# Designing a minibinder against a DUF4258 protein

The target was a DUF4258 domain-containing protein from Gemmataceae, and the sequence used may represent a single domain of it.

Target sequence: MAQFLWIDWNQAKLAMHHLSTDEVEFAWEHRRDVAEWDEPEPGVESYGRVPNGRWVKIIWRHNGLGDEDLVFVITAYHVPVPPGRINH

Starting binder sequence: MSIEEKIKIAKKALEEAVEEYVKRAGENPELEKKKEELLKEIDEKGDKIKLQDLIIIKNLGHAAITLARREMIEEAKEAIVALFDYVEEVLNR

The predicted pose of the binder on its target:
């Protein structure tokens, strides 16, 4: 459904954190958004599970030029347990 | 999009990323010098910048800002270096 902008930079970032783009896309599609900001441009902090059940934190934004459906992942990494609000 | 508009957006991405980083990490003359060199090259060679390049430039600049604001200072610097490298590659294509 969503289209992602993957470039060498953000793919390498994920690889450093032992995540694949497929894993991050899966977690993103099943995410809960926990923070959003507008300045200087919109961004989102989200949590989701990868297929093996581990939680990941995702910092991402909609692209800022012309197509708000295009998702740019800034970083993502495994976290042990998300904040208590997600459990509700 | 006009050439002038592309130049403005690319320059803003560089300026804002370094400004946000410096606010949190302190002065970095090496980054400031490279930024100024690239700003000049953008003015001289900005007609080489295509929309797809600008999308990447803007997202890298915003990534640097986002990482700096979240106090991920080393990652913010890495994003700035990646932004500088990408812009340089585009302008010397």
């Amino acid at each position: 459904m969503a289209q992602f902008l993957w470039i060498d930079w953000n793919q390498a970032k994920l690889a450093m954190h032992h995540l694949s783009t497929d894993e991050v896309e899966f977690a993103w599609e099943h995410r809960r958004d926990v923070a959003e900001w507008d300045e200087p441009e919109p961004g989102v902090e989200s949590y989701g599970r990868v297929p093996n059940g581990r939680w990941v934190k995702i910092i991402w934004r909609h692209n800022g030029l012309g197509d708000e459906d295009l998702v740019f992942v800034i970083t993502a990494y495994h976290v042990p347990v998300p904040p208590g609000r997600i459990n509700h | 999009m006009s050439i002038e508009e592309k130049i403005k957006i690319a320059k803003k991405a560089l300026e804002e990323a370094v400004e946000e980083y410096v606010k949190r990490a302190g002065e970095n003359p090496e980054l400031e010098k490279k930024k100024e060199e690239l700003l000049k090259e953008i003015d001289e060679k900005g007609d080489k910048i295509k929309l797809q390049d600008l999308i990447i430039i803007k997202n890298l600049g915003h990534a640097a800002i986002t990482l700096a604001r979240r106090e991920m200072i080393e990652e913010a610097k890495e994003a700035i270096v990646a932004l500088f490298d990408y812009v340089e590659e585009v302008l010397n294509r």

The target's site spanned strands carrying Trp37, Glu45, Arg61, Asn63, Phe72 and Ile74, with Trp9 and Lys13 contributed by a helix and Ile7, Pro40, Glu41 and Leu65 by loops. The 93-residue starting binder met it mainly through helix 3, supported by helix 4.

Every structure and outcome here was computed, and none was measured. Each design was compared with its parent sequence, the best design up to that point.

## The Arg61 region and the Trp9 patch

The first design carried I9L/L54E/K58Q/H62D. Binder Leu54 and Lys58 had rested on target Leu65, which Ile9 grazed. Lys58 had also formed a salt bridge with target Glu41, and His62 had hydrogen-bonded to target Arg61 and the Glu41 backbone. With these changes applied, predicted binding was roughly maintained, and the parent sequence was kept. Binder Asp62 paired with target Arg61, perhaps offsetting the salt bridge lost at position 58.

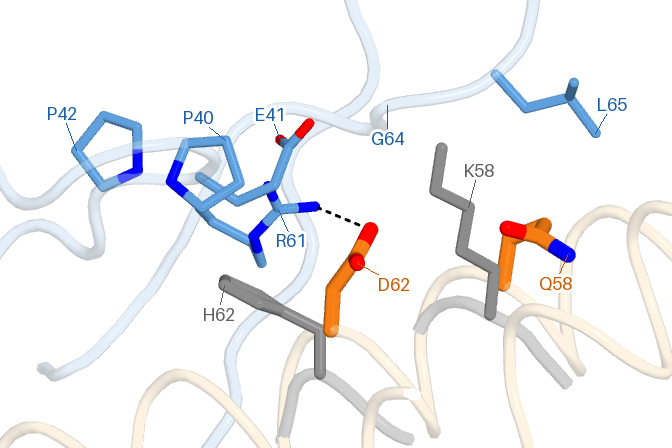
H62D and K58Q near target Glu41, Arg61 and Leu65, with old side chains gray, new ones orange and target residues blue. Throughout, dashed lines are the polar contacts of just the one model drawn; the text goes by what most predictions agree on, which may be fewer bonds.

In I56L/L60H/I65M/R70A, the replaced binder residues had touched target Ile7 (Ile56 and Leu60), Trp9 (Leu60), Pro40 (Ile65), and Glu45 and Ile59 (Arg70). With this set present, the binder's hold was predicted to loosen greatly. No reliable bound arrangement emerged. A polar histidine against Trp9 and the removal of the Glu45 salt bridge were both plausible causes.

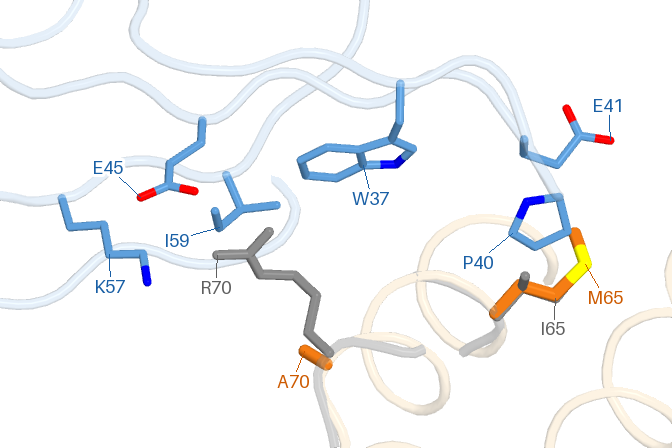
R70A and I65M beside target Trp37, Pro40, Glu45 and Ile59.

L67D/R69I/M72L/A79Y altered binder Leu67, which had lain against target Trp9 and Ile74, and binder Ala79, also against Trp9. The binder's Arg69 and Met72 had made only glancing contacts. Following these changes, computed binding fell sharply, and the binder could not be placed with confidence. Burying aspartate on a hydrophobic patch was probably costly, since a carboxylate must shed water to sit there.

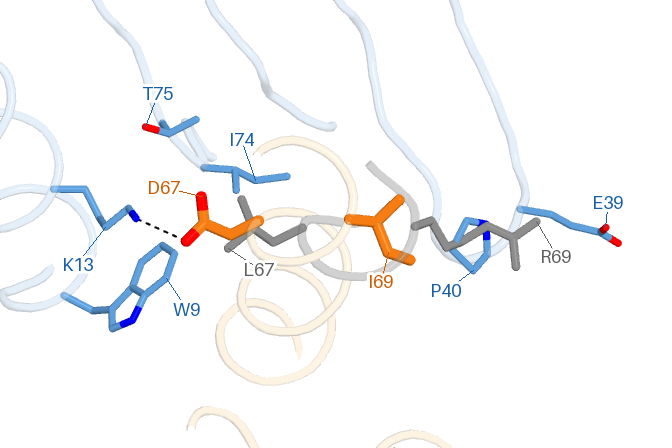
L67D and R69I with target Trp9, Glu39, Pro40 and Ile74.

K58R/A63E/L67F/E75L replaced binder Ala63 and Leu67, both seated on target Trp9 and Ile74, along with the binder's Lys58, paired with target Glu41, and Glu75, near target Lys13. With these applied, binding was predicted to be much reduced. The model gave no dependable complex, possibly because glutamate and phenylalanine overfilled the space over Trp9.

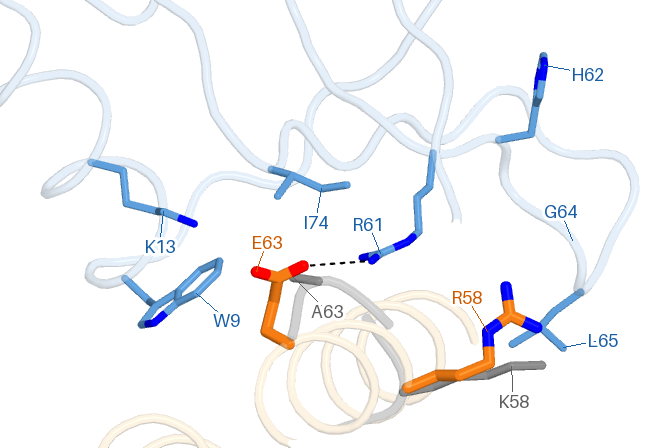
A63E and K58R near target Trp9, Lys13, Leu65 and Ile74.

Next came I9Y/N59Q/R70N/E75D. Binder Asn59 had hydrogen-bonded to target Arg61 and Asn63, binder Arg70 had paired with target Glu45, and binder Ile9 and Glu75 had been peripheral. With this set present, the modelled hold loosened. Gln59 kept the bond to Asn63 but not to Arg61, and Asn70 gave up the salt bridge. These losses apparently outweighed a new salt bridge from Asp75 to target Lys13.

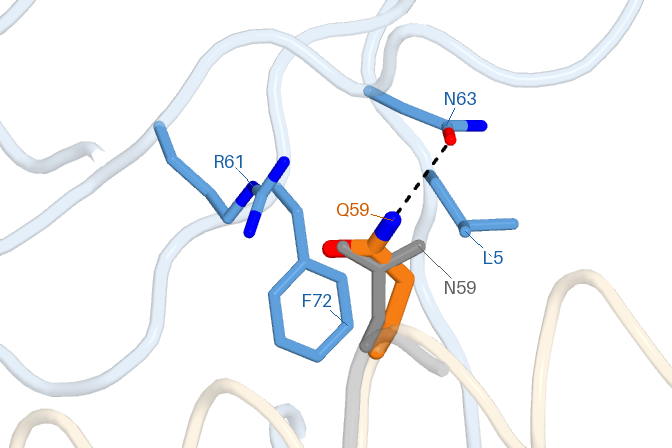
N59Q among target Leu5, Arg61, Asn63 and Phe72.

L54M/K58R/L60P/A63Y changed binder Leu54 and Lys58, which had touched target Leu65, and binder Leu60 and Ala63, which had touched target Trp9. Following this, predicted binding dropped steeply, with no trustworthy pose. Proline may have disrupted helix 3, and tyrosine was probably too large for alanine's space.

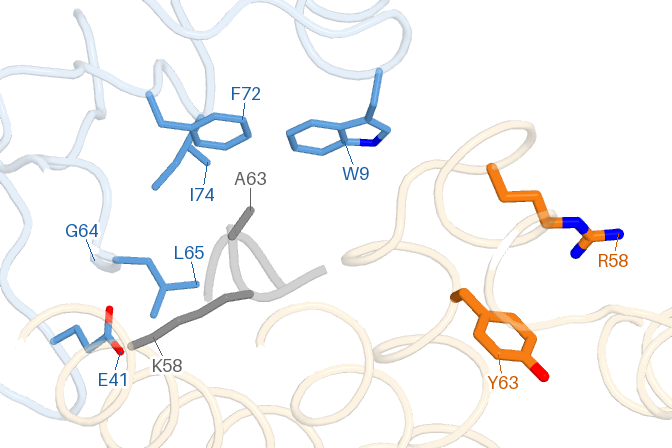
K58R and A63Y laid onto the parent's pose, near target Trp9, Glu41, Leu65 and Ile74.

N59D/H62F/I65V/E75D replaced binder Asn59 and His62, both hydrogen-bond partners of target Arg61, plus Ile65 on target Pro40 and Glu75 near target Lys13. With these applied, predicted binding was enhanced, and this design became the parent sequence. Binder Asp59 formed a salt bridge with Arg61 while keeping the bond to target Asn63. Phe62 spread over a target surface including Trp37, Glu41, Arg61 and Ile74, Val65 stayed on Pro40, and Asp75 paired with Lys13. A charge pair beside broad aromatic packing was a likely source of the gain, though no change was tested alone.

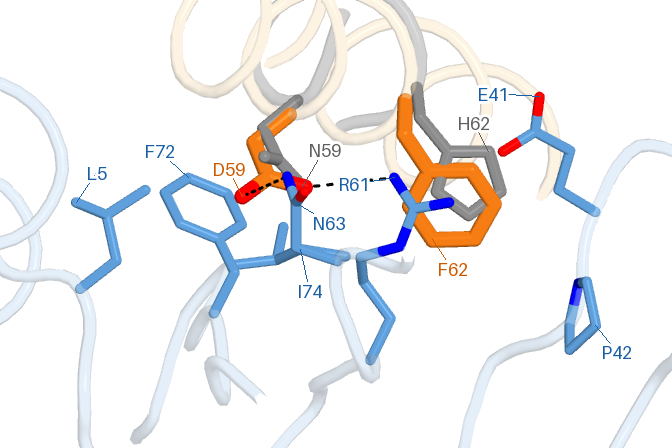
H62F and N59D with target Glu41, Arg61, Asn63, Phe72 and Ile74.

I56V/L67A/E78H changed binder residues that had packed against target Ile7 (Ile56), covered Trp9 and Ile74 (Leu67), and paired with Lys13 (Glu78). With the set present, the computed hold loosened markedly. Val56 still reached Ile7, but Ala67 had no lasting contact and His78 only brushed Trp9. Uncovering the hydrophobic patch and losing a salt bridge probably both contributed.

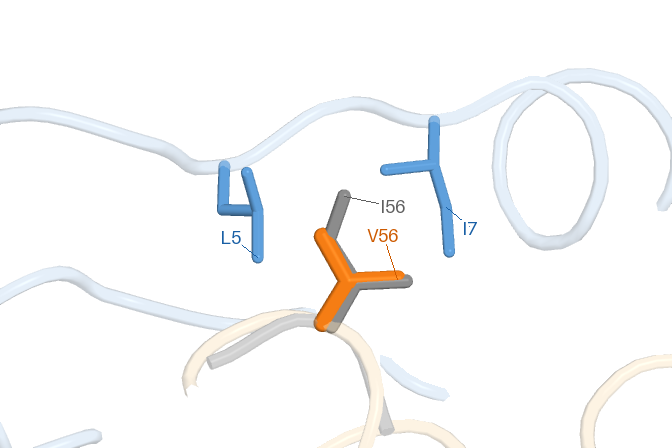
I56V beside target Leu5 and Ile7.

## The Leu65 loop and the adjoining strands

I9V/K58A/F84L involved binder Ile9, which had grazed target Leu65, and Phe84, which had no stable target contact. Binder Lys58 had paired with target Glu41, bonded to the Asn63 backbone and touched Leu65, but also lay near the positive Arg61. Following these changes, predicted binding was enhanced, and the design became the parent sequence.

Binder Ala58, Val9, Met1 and Lys6 all gathered on Leu65, with Lys6 also bonding to its backbone, while Leu84 stayed off the interface. Removing the long lysine may have eased repulsion and let helix 1 approach the loop, although the separate contributions were unresolved.

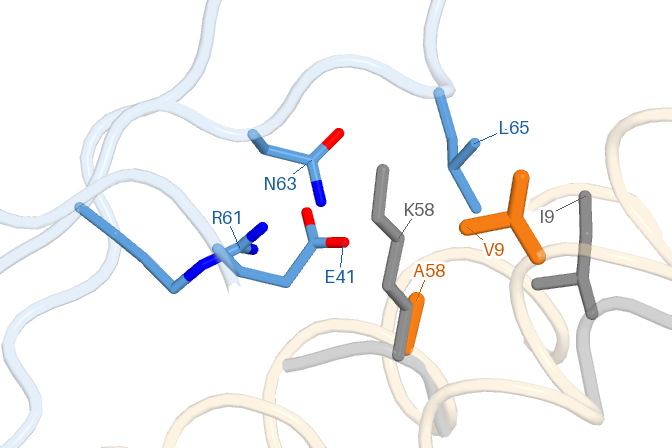
K58A and I9V near target Glu41, Arg61, Asn63 and Leu65.

D59L/L60I/A63K/R70I replaced the binder's salt-bridge partners for target Arg61 and Glu45, Asp59 and Arg70, together with Leu60 and Ala63 over target Trp9. With these applied, expected binding was greatly reduced, and no convincing complex formed. Removing those charge pairs while pushing lysine into a hydrophobic patch offered a likely explanation.

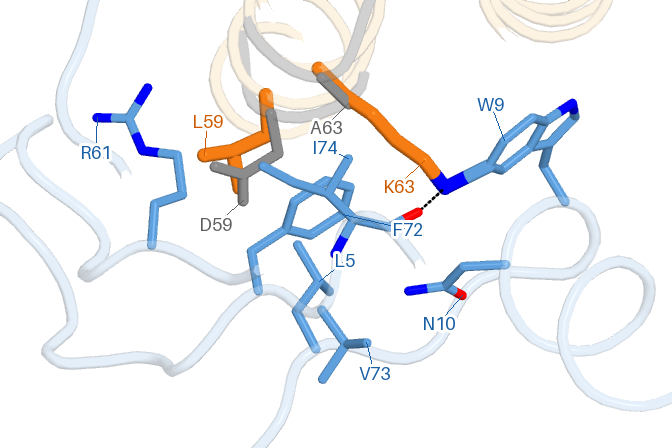
D59L and A63K with target Trp9, Arg61, Phe72 and Ile74.

In F62L/R69V/A79Y, binder Phe62 had lain on target Glu41 and Arg61, Arg69 on target Pro40, and Ala79 on target Trp9. With this set present, the predicted hold loosened greatly. Leu62 and Val69 kept the same neighbours, but Tyr79 reached target Ile74 and bonded to its backbone, while binder Ala63 and Leu67 lost Trp9. The large ring seemed to displace existing packing, a cost its hydrogen bond did not repay.

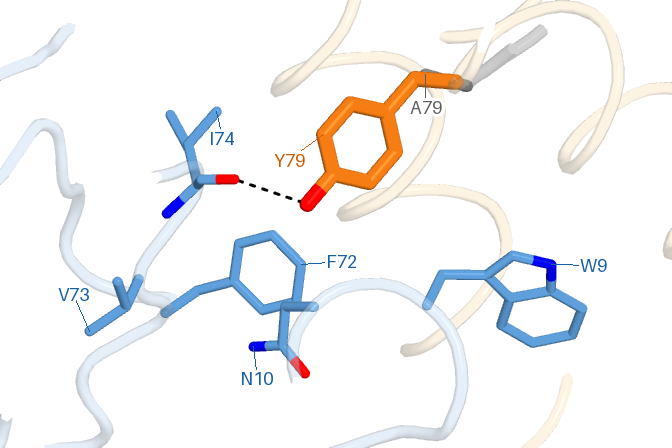
A79Y near target Trp9, Phe72 and Ile74.

I55Y/L67F/R69G/D75I altered binder contacts with target Leu65 and Gly66 (Ile55), Trp9 and Ile74 (Leu67), Pro40 (Arg69) and Lys13 (Asp75). Following this, computed binding was much weaker, and the binder's placement was uncertain. Aromatic crowding, a flexible glycine within helix 3 and the removal of a salt bridge could each have mattered.

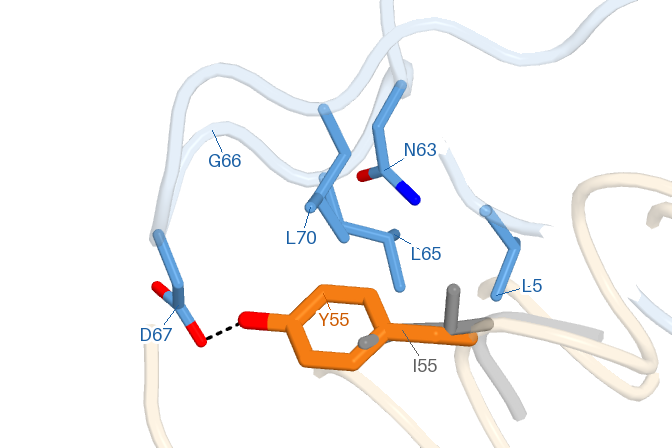
I55Y beside target Asn63, Leu65, Gly66 and Leu70.

A58D/D59M/F62V changed binder Ala58, on target Leu65, and binder Asp59 and Phe62, both against target Arg61. With these applied, modelled binding was reduced. Asp58 took over the salt bridge to Arg61, Met59 touched target Leu5, Asn63 and Phe72 without a hydrogen bond, and Val62 offered a smaller surface. Moving the acid by one position apparently did not make up for the other changes.

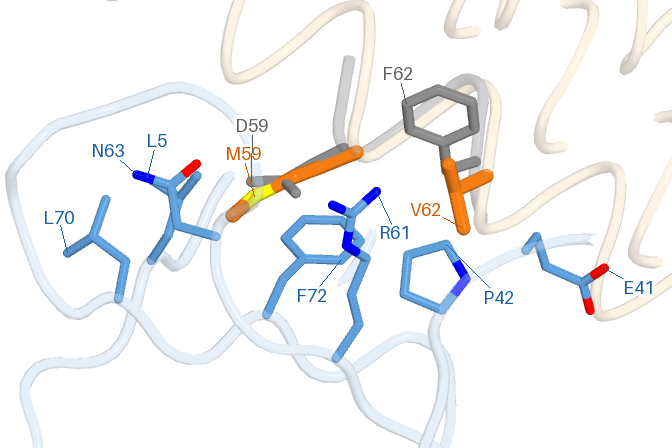
D59M and F62V with target Leu5, Glu41, Arg61, Asn63 and Phe72.

## The Trp9 and Ile74 surface and its polar rim

A63T/L67I/R69S/R70A replaced binder Ala63 and Leu67 on target Trp9 and Ile74, Arg69 on target Pro40, and Arg70 opposite target Glu45. With the set present, the hold was predicted to loosen substantially. Thr63, Ile67 and Ser69 retained their neighbours, but Ala70 lost contact, and binder Lys6 and Lys12 lost their bonds to the target's Leu65 backbone and Glu41. Beyond the missing Glu45 salt bridge, the beta-branched threonine and isoleucine may have fitted helix 3 less well.

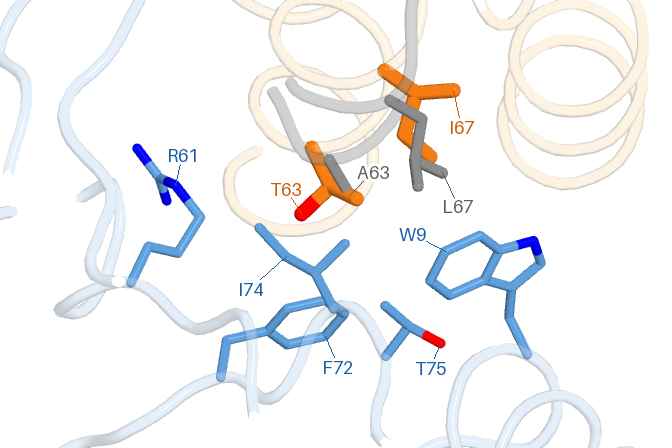
A63T and L67I against target Trp9, Phe72 and Ile74.

V9I/A58K/F62H/V65I restored starting residues where the binder had touched target Leu65 (Val9 and Ala58), Glu41 and Arg61 (Phe62), and Pro40 (Val65). Following this, predicted binding fell far below that of the parent sequence. His62 hydrogen-bonded to Glu41 and Arg61, but Lys58 sat near Arg61 without a salt bridge, Ile65 lost Pro40, and contacts from the binder's N-terminal region thinned. Since binder Asp59 and Asp75 remained, those acids alone seemed insufficient to account for the earlier gains.

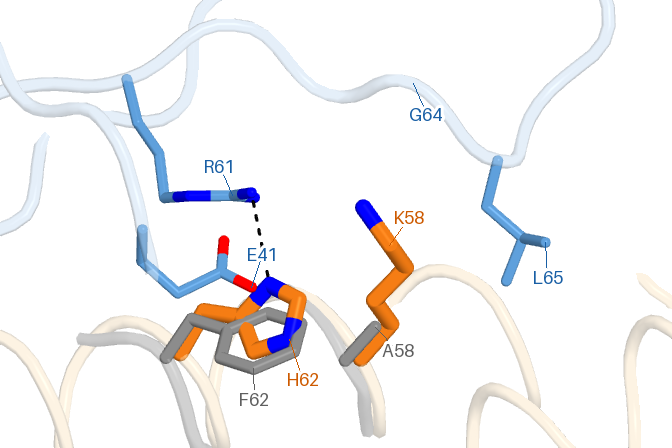
F62H and A58K near target Glu41, Arg61 and Leu65.

A58L/L60E/F62N changed binder Ala58 on target Leu65, Leu60 on target Trp9, and Phe62 on target Glu41 and Arg61. With these applied, computed binding was severely reduced, leaving no reliable pose to inspect. A charge against Trp9 and the loss of the phenyl ring were reasonable suspects.

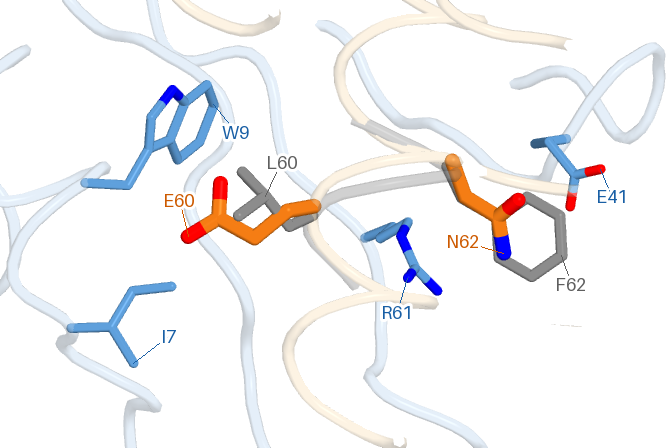
F62N and L60E with target Ile7, Trp9, Glu41 and Arg61.

M1K/V9A/A63Y replaced binder Met1 and Val9, both on target Leu65, and Ala63, on target Trp9 and Ile74. With this set present, the expected hold loosened greatly, and the model settled on no clear complex. Tyrosine at position 63 again suggested crowding, here without an accompanying proline, though poorer packing on Leu65 may have added to it.

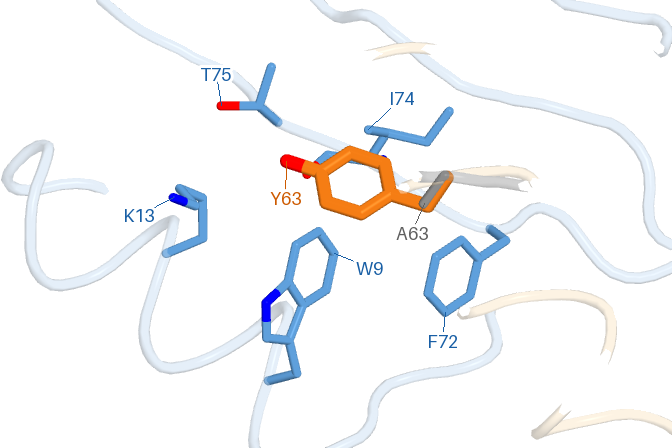
A63Y laid onto the parent's pose, beside target Trp9, Phe72 and Ile74.

I55F/L67Y/A79K changed binder Ile55, on target Leu65 and Gly66, and binder Leu67 and Ala79, both on target Trp9. Following these changes, predicted binding was far weaker, and no bound geometry could be trusted. Each replacement was larger than the original, so clashes were a plausible cause.

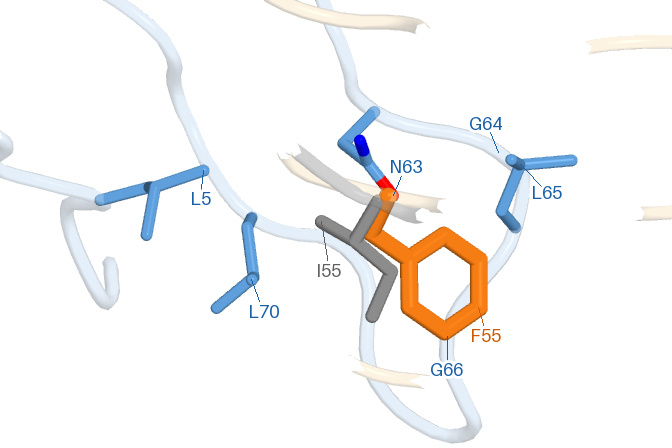
I55F laid onto the parent's pose, near target Asn63, Leu65, Gly66 and Leu70.

## The interface as a whole

The best design carried I9V/K58A/N59D/H62F/I65V/E75D/F84L. It was predicted to bind far better than the starting binder, with a confidently modelled interface.

Final binder sequence: MSIEEKIKVAKKALEEAVEEYVKRAGENPELEKKKEELLKEIDEKGDKIKLQDLIIIADLGFAAVTLARREMIEDAKEAIVALLDYVEEVLNR

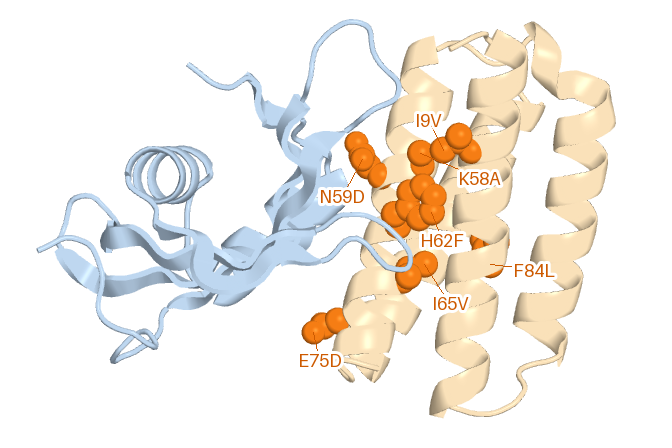
The final complex, with the target pale blue, the binder pale orange and side chains that differ from the start as orange spheres.

The predictions favored a close hydrophobic fit around target Trp9 and Ile74, with leucines at binder positions 60 and 67 and alanines at 63 and 79, supported by the unchanged Thr66 and Ala82. Every design that altered 60, 63, 67 or 79 fared far worse, although changes always came in groups, so individual preferences remained inferences.

Around target Arg61, the favored binder had aspartate at 59 to supply a counter-charge and phenylalanine at 62 for packing. A small alanine at 58 accompanied Met1, Lys6, Val9 and Ile55 around target Leu65, while Val65 and Arg69 covered target Pro40. At the rim, the preferred charges were complementary: binder Arg70 with target Glu45, binder Lys12 with target Glu41, and binder Asp75 and Glu78 with target Lys13.

The predictions argued against charged or bulky replacements over target Trp9, aromatic rings at binder position 55, helix-breaking residues in helix 3, and giving up the salt bridges made by binder positions 59 and 70.